# Side-chain replacements in a minibinder for a lysozyme inhibitor domain

The target was a C-type lysozyme inhibitor domain-containing protein from Nitratireductor arenosus.

Target sequence: MADGSGADAGRASAPRGKATYRCDDGARMAVENRGASVIVTVDDSAPIILPASPADSRIRYGAPPYALLLDRNEALLMKSGAAPNTCRR

Starting binder, 85 residues: QNPHESAAAMLMRIYRRIWEKLERFGLSEEGLAEVAKEEAIGEREIEERPSLSPEEVEEAKRILPDLVQDLLISYAYLKEKEAAQ

A model of the two together, with the target as the first chain:
Amino acid sequence: MADGSGADAGRASAPRGKATYRCDDGARMAVENRGASVIVTVDDSAPIILPASPADSRIRYGAPPYALLLDRNEALLMKSGAAPNTCRR
Amino acid sequence: QNPHESAAAMLMRIYRRIWEKLERFGLSEEGLAEVAKEEAIGEREIEERPSLSPEEVEEAKRILPDLVQDLLISYAYLKEKEAAQ
């Protein structure tokens, strides 16, 4: 029942709440999905707040220099000047 | 190919294909043409995905140009950093 239908507003790409991903570059990425925004923490860095962009998206969150595509079990973290970083749960 | 693939997963796959083209061709005229082709192919894949509702298709199609822009900006900055070494 919680297999994706619980995050239905964004078509269940990723449910609301907290998740931790392991990234291809070895980093750990914590994501708190608040719906209209996400809070992203990579390793021990300061948290980053990314609004949904476009505003009603449940897939893409971004504010320069960052963008994040978010799915249930996979995410792509983008930062200007770096190769895209695939992260998985 | 995966009939149950989410719109987000499709966009991530399209994103990675475009990055591979940028790595191979750079920001040359050829590279930009390859990126445009991949974007068009990706848009068609989204439109033709049976498991996506019309609303999901529209959302993914709105996001796709933003992803392409994210990728182009990221690649340009990466190359600028490398040139400054």

The binder's helices 1 and 3 lay across target strands bearing R60, L69, E74, L76 and M78, flanked by loops carrying P54, I59, D71 and S80 to P84. All structures and effects on binding described here were computed rather than measured. Each mutant was made from the best design so far, the incumbent, and compared with it.

## Mutant 1: E59H

Binder E59, in helix 3, hydrogen-bonded to target S57 and the R58 backbone and packed against target I59. With histidine there, the model found binding about as likely, and the incumbent stayed. H59 lost the backbone bond but kept the other contacts, suggesting that this position did not require a negative charge.

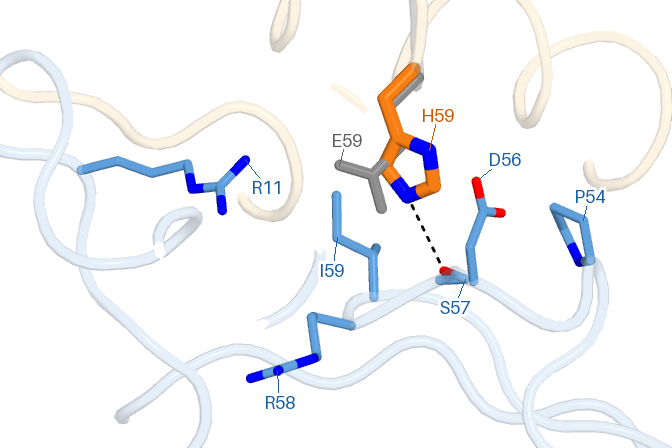
E59H beside target S57, R58 and I59, with the old side chain gray, the new one orange and target residues blue. Each close-up shows one of several predicted models, with close polar atoms joined by dashes; some don't hold up in repeat predictions, and the text doesn't count them.

## Mutant 2: S6L and Y15F

Binder S6, in a loop, hydrogen-bonded to target D71, while Y15 in helix 1 rested on target L76, M78 and P84. By the model, this mutant was less likely to bind. L6 exchanged the hydrogen bond for contact with target R11, and F15 no longer reached M78. Both replacements removed a hydroxyl group, and either could have been responsible.

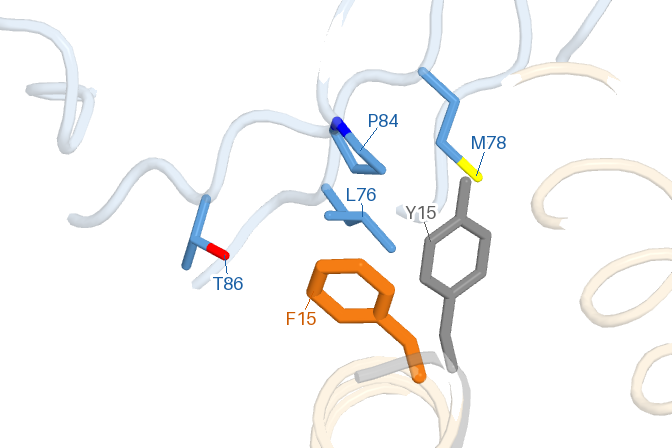
Y15F with target L76, M78, P84 and T86.

## Mutant 3: A9D and L11F

In helix 1, binder A9 grazed target D71 and L11 leaned on target I59. The pair made binding much less likely in the model. D9 brought a negative charge near target E74, and F11 reached target L69 as well as I59, while binder M12 lost contact with L69 and L70. Repulsion and crowding were both plausible causes.

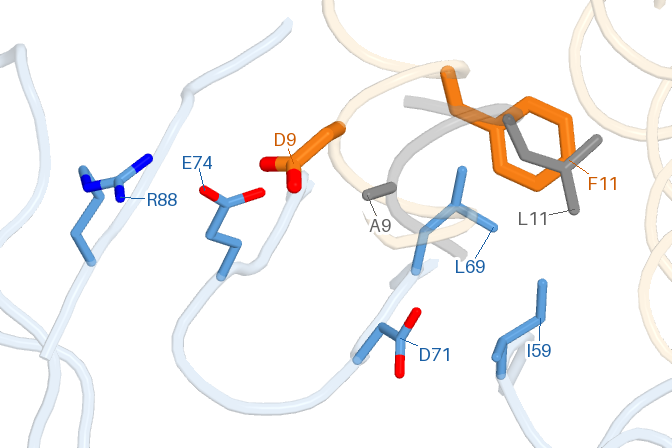
L11F and A9D near target I59, L69, D71 and E74.

## Mutant 4: A9S

This replacement added a hydroxyl to binder A9, which lay just within reach of target D71. The modelled likelihood of binding hardly moved, and the incumbent stood. S9 touched D71 just as lightly, so a small neutral residue appeared to be tolerated at this edge.

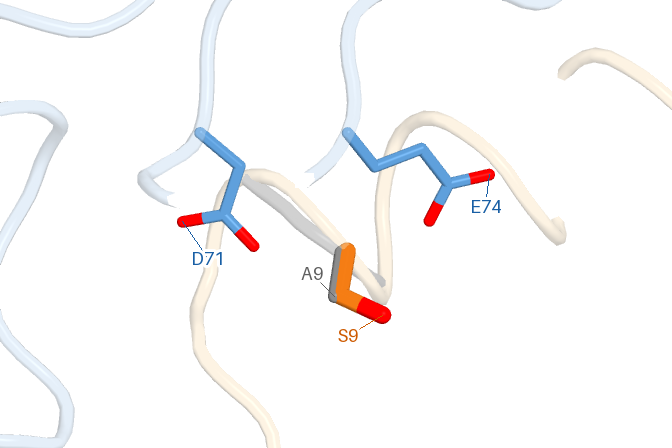
A9S near target D71 and E74.

## Mutant 5: R62A

Binder R62, in helix 3, made only glancing contact with target P54. The alanine mutant was predicted to be about as likely to bind and was not adopted. A62 still brushed P54, implying that the long, charged side chain had contributed little.

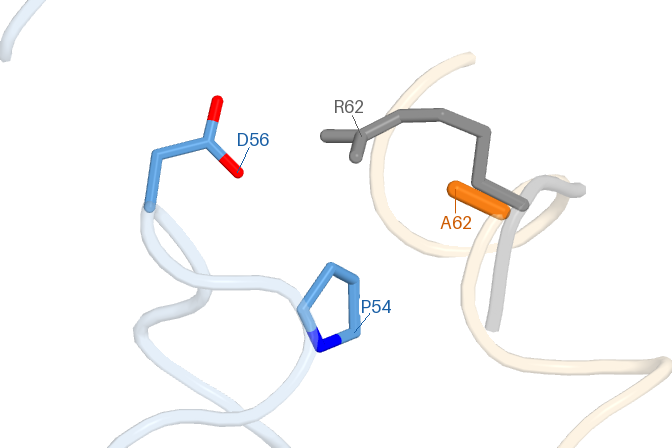
R62A beside target P54 and D56.

## Mutant 6: A8M and L67A

Binder A8, in helix 1, sat against target I59 and D71, and L67 in helix 3 covered target L69 and M78. The model rated this mutant far less likely to bind. It could not place the binder reliably, so the new contacts were unknown. Methionine may have overfilled a tight space, or alanine may have left a hydrophobic gap.

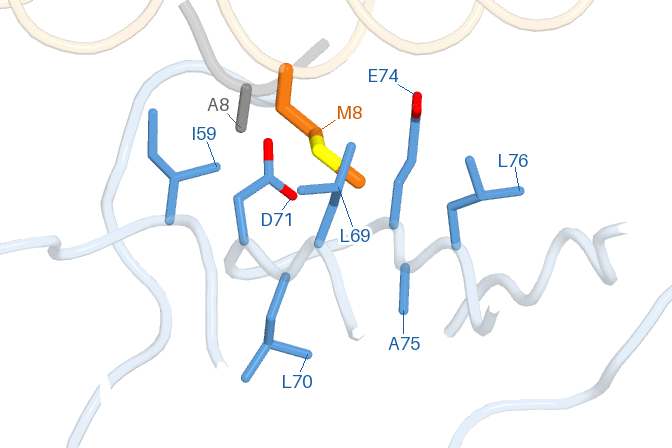
A8M with target I59, L69, L70 and D71.

## Mutant 7: L11F

The replacement of binder L11, which packed against target I59, was now made alone. Binding became much less likely, by the model, so L11F could account for mutant 3 without A9D. The ring again reached target L69, but binder L67 lost that residue, M12 lost target L70, and R16 lost its salt bridge to target E74. The extra bulk probably disturbed its neighbours' fit.

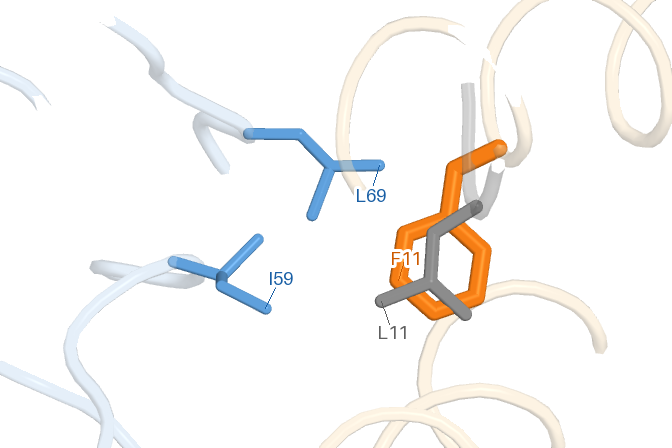
L11F against target I59 and L69.

## Mutant 8: L67K

Lysine replaced binder L67, the leucine lying over target L69 and M78. This mutant was less likely to bind, according to the model. K67 still touched M78 but lost L69 and placed a positive charge near target R60. A hydrophobic patch bordered by arginine was presumably a poor setting for lysine.

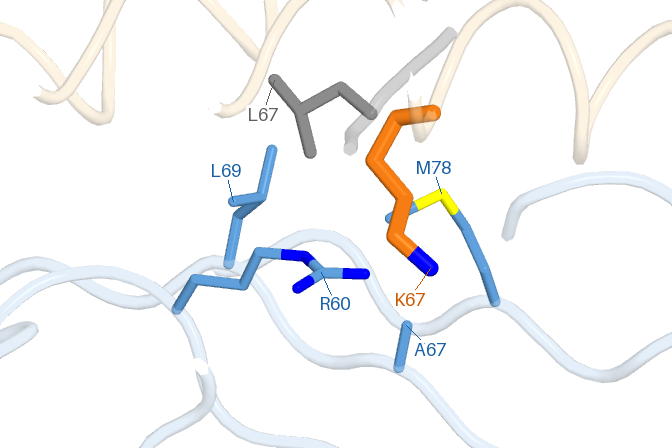
L67K among target R60, A67, L69 and M78.

## Mutant 9: I63N and K81Q

In helix 3, binder I63 nestled against target P54, I59 and R60, whereas K81 only skimmed target G81. Together the replacements lowered the modelled likelihood of binding. Q81 remained peripheral, but polar N63 made only faint contacts where isoleucine had packed. That loss was the likelier cause, although it was not tested separately.

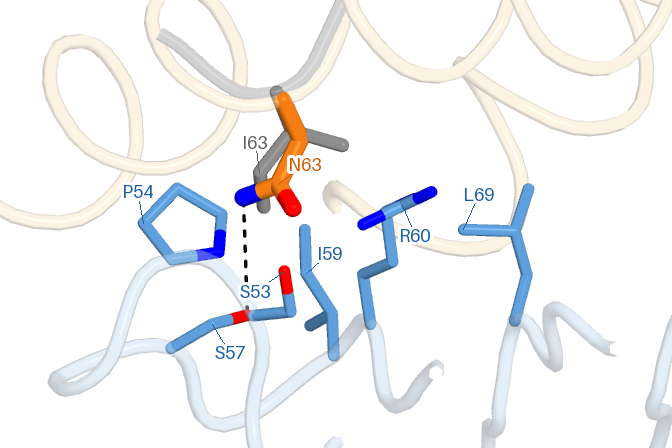
I63N near target P54, S57, I59 and R60.

## Mutant 10: A8Q and L52E

Binder A8 fitted against target I59 and D71, while L52, in a loop, had no stable target contact. The model judged binding far less likely. Q8 kept both contacts and added target A12, and E52 stayed clear of the interface. Elsewhere, binder M12 lost target L70, and S74 lost its bond to the target A82 backbone. As in mutant 6, position 8 may have been overfilled, though L52E could have acted through the binder's fold.

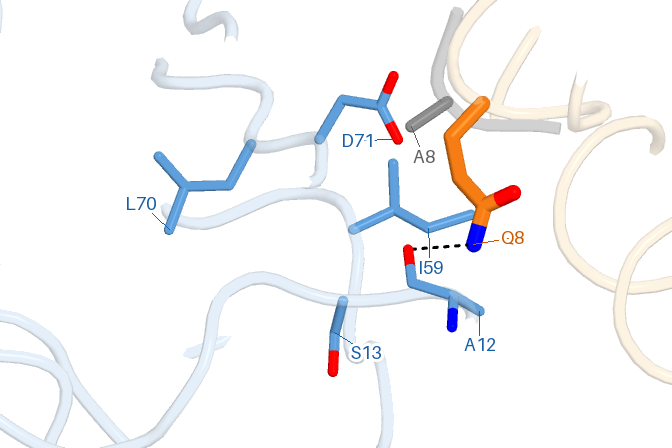
A8Q with target A12, I59, L70 and D71.

## Mutant 11: M12E and S74V

Binder M12, in helix 1, lay among target L69, L70, E74, A75 and L76. Binder S74, in helix 3, hydrogen-bonded to the backbone of target K79 and A82. This mutant was much less likely to bind, by the model, and no dependable bound arrangement emerged. Glutamate would bring charge into a largely hydrophobic patch beside target E74, and valine lacks serine's hydroxyl, so either could have been costly.

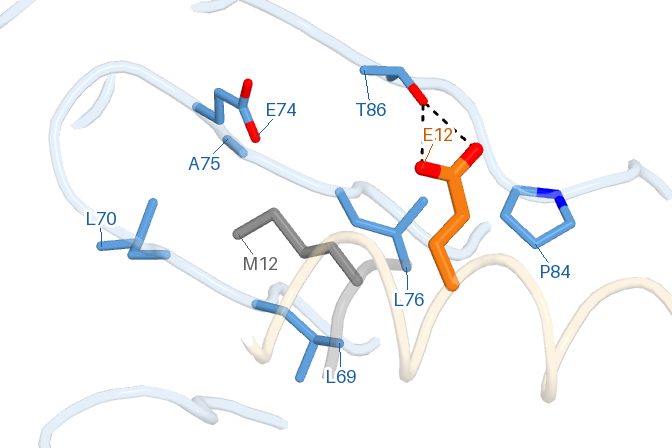
M12E with target L69, L70, E74, A75 and L76.

## Mutant 12: M12Y and E59L

These replacements removed binder M12 from the patch around target L69 and L76, and binder E59 from its hydrogen bonds to target S57 and R58. The predicted likelihood of binding fell sharply. Y12 bonded to target T86 but lost L69 and L70, and L59 touched only S57. Binder R16 also lost its salt bridge to target E74. The rigid ring may have fitted worse than flexible methionine, but the missing bonds at position 59 could also have mattered.

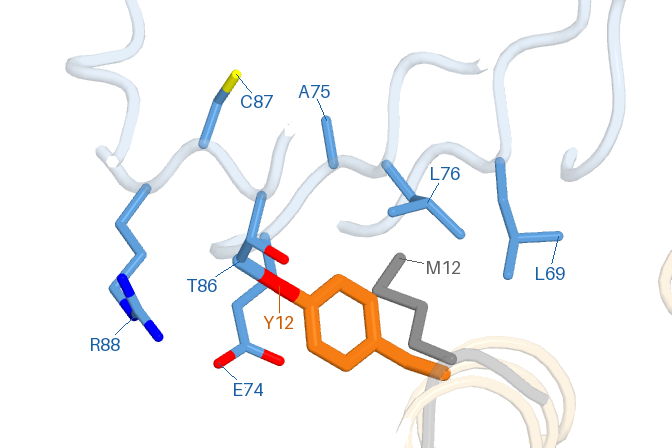
M12Y among target L69, E74, A75, L76 and T86.

## Mutant 13: Y15E

Glutamate replaced binder Y15, whose ring lay on target L76, M78 and P84. The model found this mutant more likely to bind, and it became the incumbent. E15 kept L76 and P84 but lost M78, and binder S74 lost its bond to the target A82 backbone. These contacts did not explain the gain, though an aromatic ring was evidently unnecessary here.

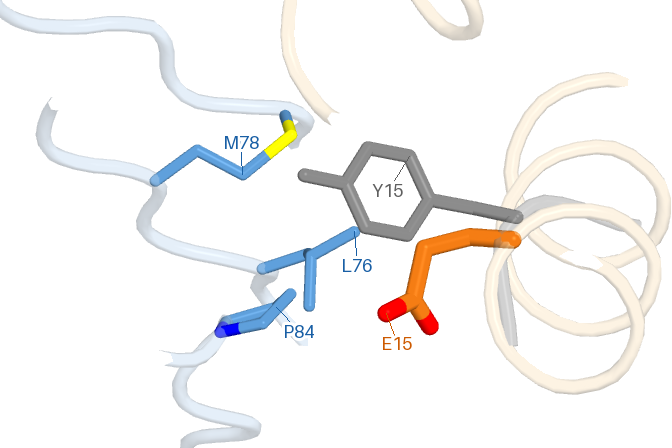
Y15E beside target L76, M78 and P84.

## Mutant 14: D66L and Y77E

In helix 3 of the new incumbent, binder D66 packed against target R60 and formed a salt bridge with it, while Y77 rested on target S80. By the model, the double mutant was more likely to bind, and it took over as incumbent, carrying Y15E with it. L66 packed on both P54 and R60 of the target, and E77 only brushed S80 and G81. Leucine's added packing may have outweighed the lost salt bridge, especially as binder D70 still paired with R60, but neither replacement was tested alone.

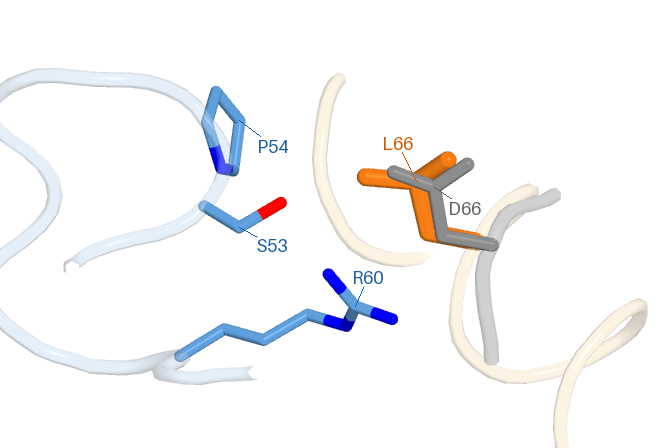
D66L with target S53, P54 and R60.

## Mutant 15: L71A

Binder L71, in helix 3, packed against target P84 in the incumbent. Shortening it left the mutant about as likely to bind, by the model, and the incumbent was retained. A71 had no lasting target contact, while binder W19 gained one with target A82 and R16 bonded to target T86. These adjustments may have offset the loss.

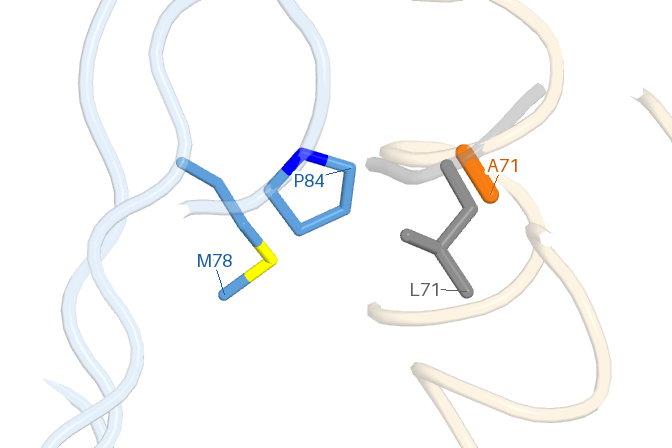
L71A near target M78 and P84.

## Mutant 16: L11E and L78H

Binder L11 lay against target I59, and L78, in helix 3, against target G81. The model made this mutant far less likely to bind. E11 lost I59 and merely grazed target L69, while H78 only skirted target G81 to A83. Binder D70 and L71 also lost their packing on target M78 and P84, respectively. Polar side chains probably sealed these surfaces poorly, though the two effects could not be separated.

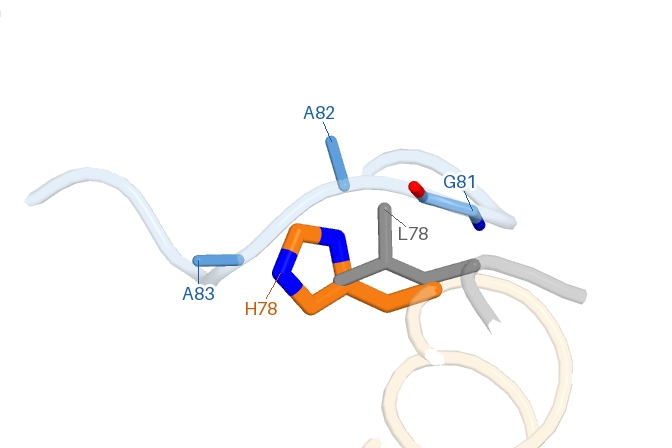
L78H beside target G81, A82 and A83.

## The resulting design

Mutant 14 was the best design overall, combining Y15E, D66L and Y77E. By the model, it was far more likely to bind than the starting binder, and its interface was predicted with confidence.

Final sequence: QNPHESAAAMLMRIERRIWEKLERFGLSEEGLAEVAKEEAIGEREIEERPSLSPEEVEEAKRILPLLVQDLLISYAELKEKEAAQ

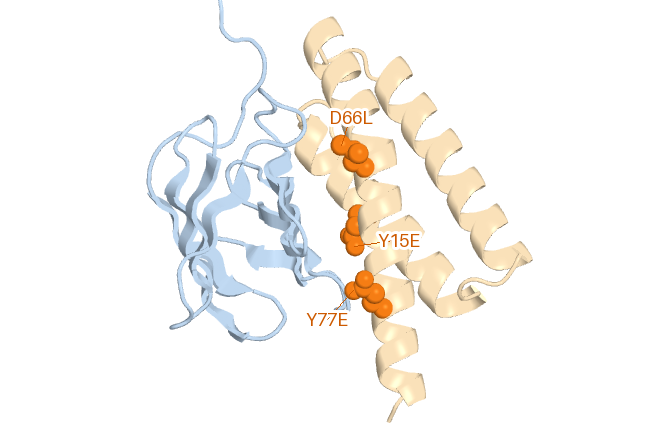
The final complex, with the target pale blue, the binder pale orange and the side chains that differ from the start as orange spheres.

## What the target wants from a binder

The predictions favored a closely fitted aliphatic core: binder L11 and I63 on target I59, M12 among target L69 to L76, and L67 over target L69 and M78. They also favored keeping a small residue at binder position 8 and leucine at 78. Only at positions 11 and 67 did single replacements establish these preferences; the others rested on double mutants.

Around that core, the best design kept hydrogen bonds from binder S6 to target D71, E59 to target S57 and R58, and S74 to the target K79 backbone, along with the salt bridge from D70 to target R60. The predictions preferred glutamate to tyrosine at binder position 15, and favored leucine at 66, against target P54 and R60, together with glutamate at 77. Binder positions 9, 59, 62 and 71 each tolerated a conservative or smaller side chain: serine, histidine, alanine and alanine, respectively.

The clearest things to avoid, by the model, were an aromatic ring at binder position 11 and a positive charge at 67, near target R60. Larger residues at 8 and polar ones in the core were also suspect. Extra contacts alone did not improve predicted binding, particularly when they came at the expense of a neighbour's packing.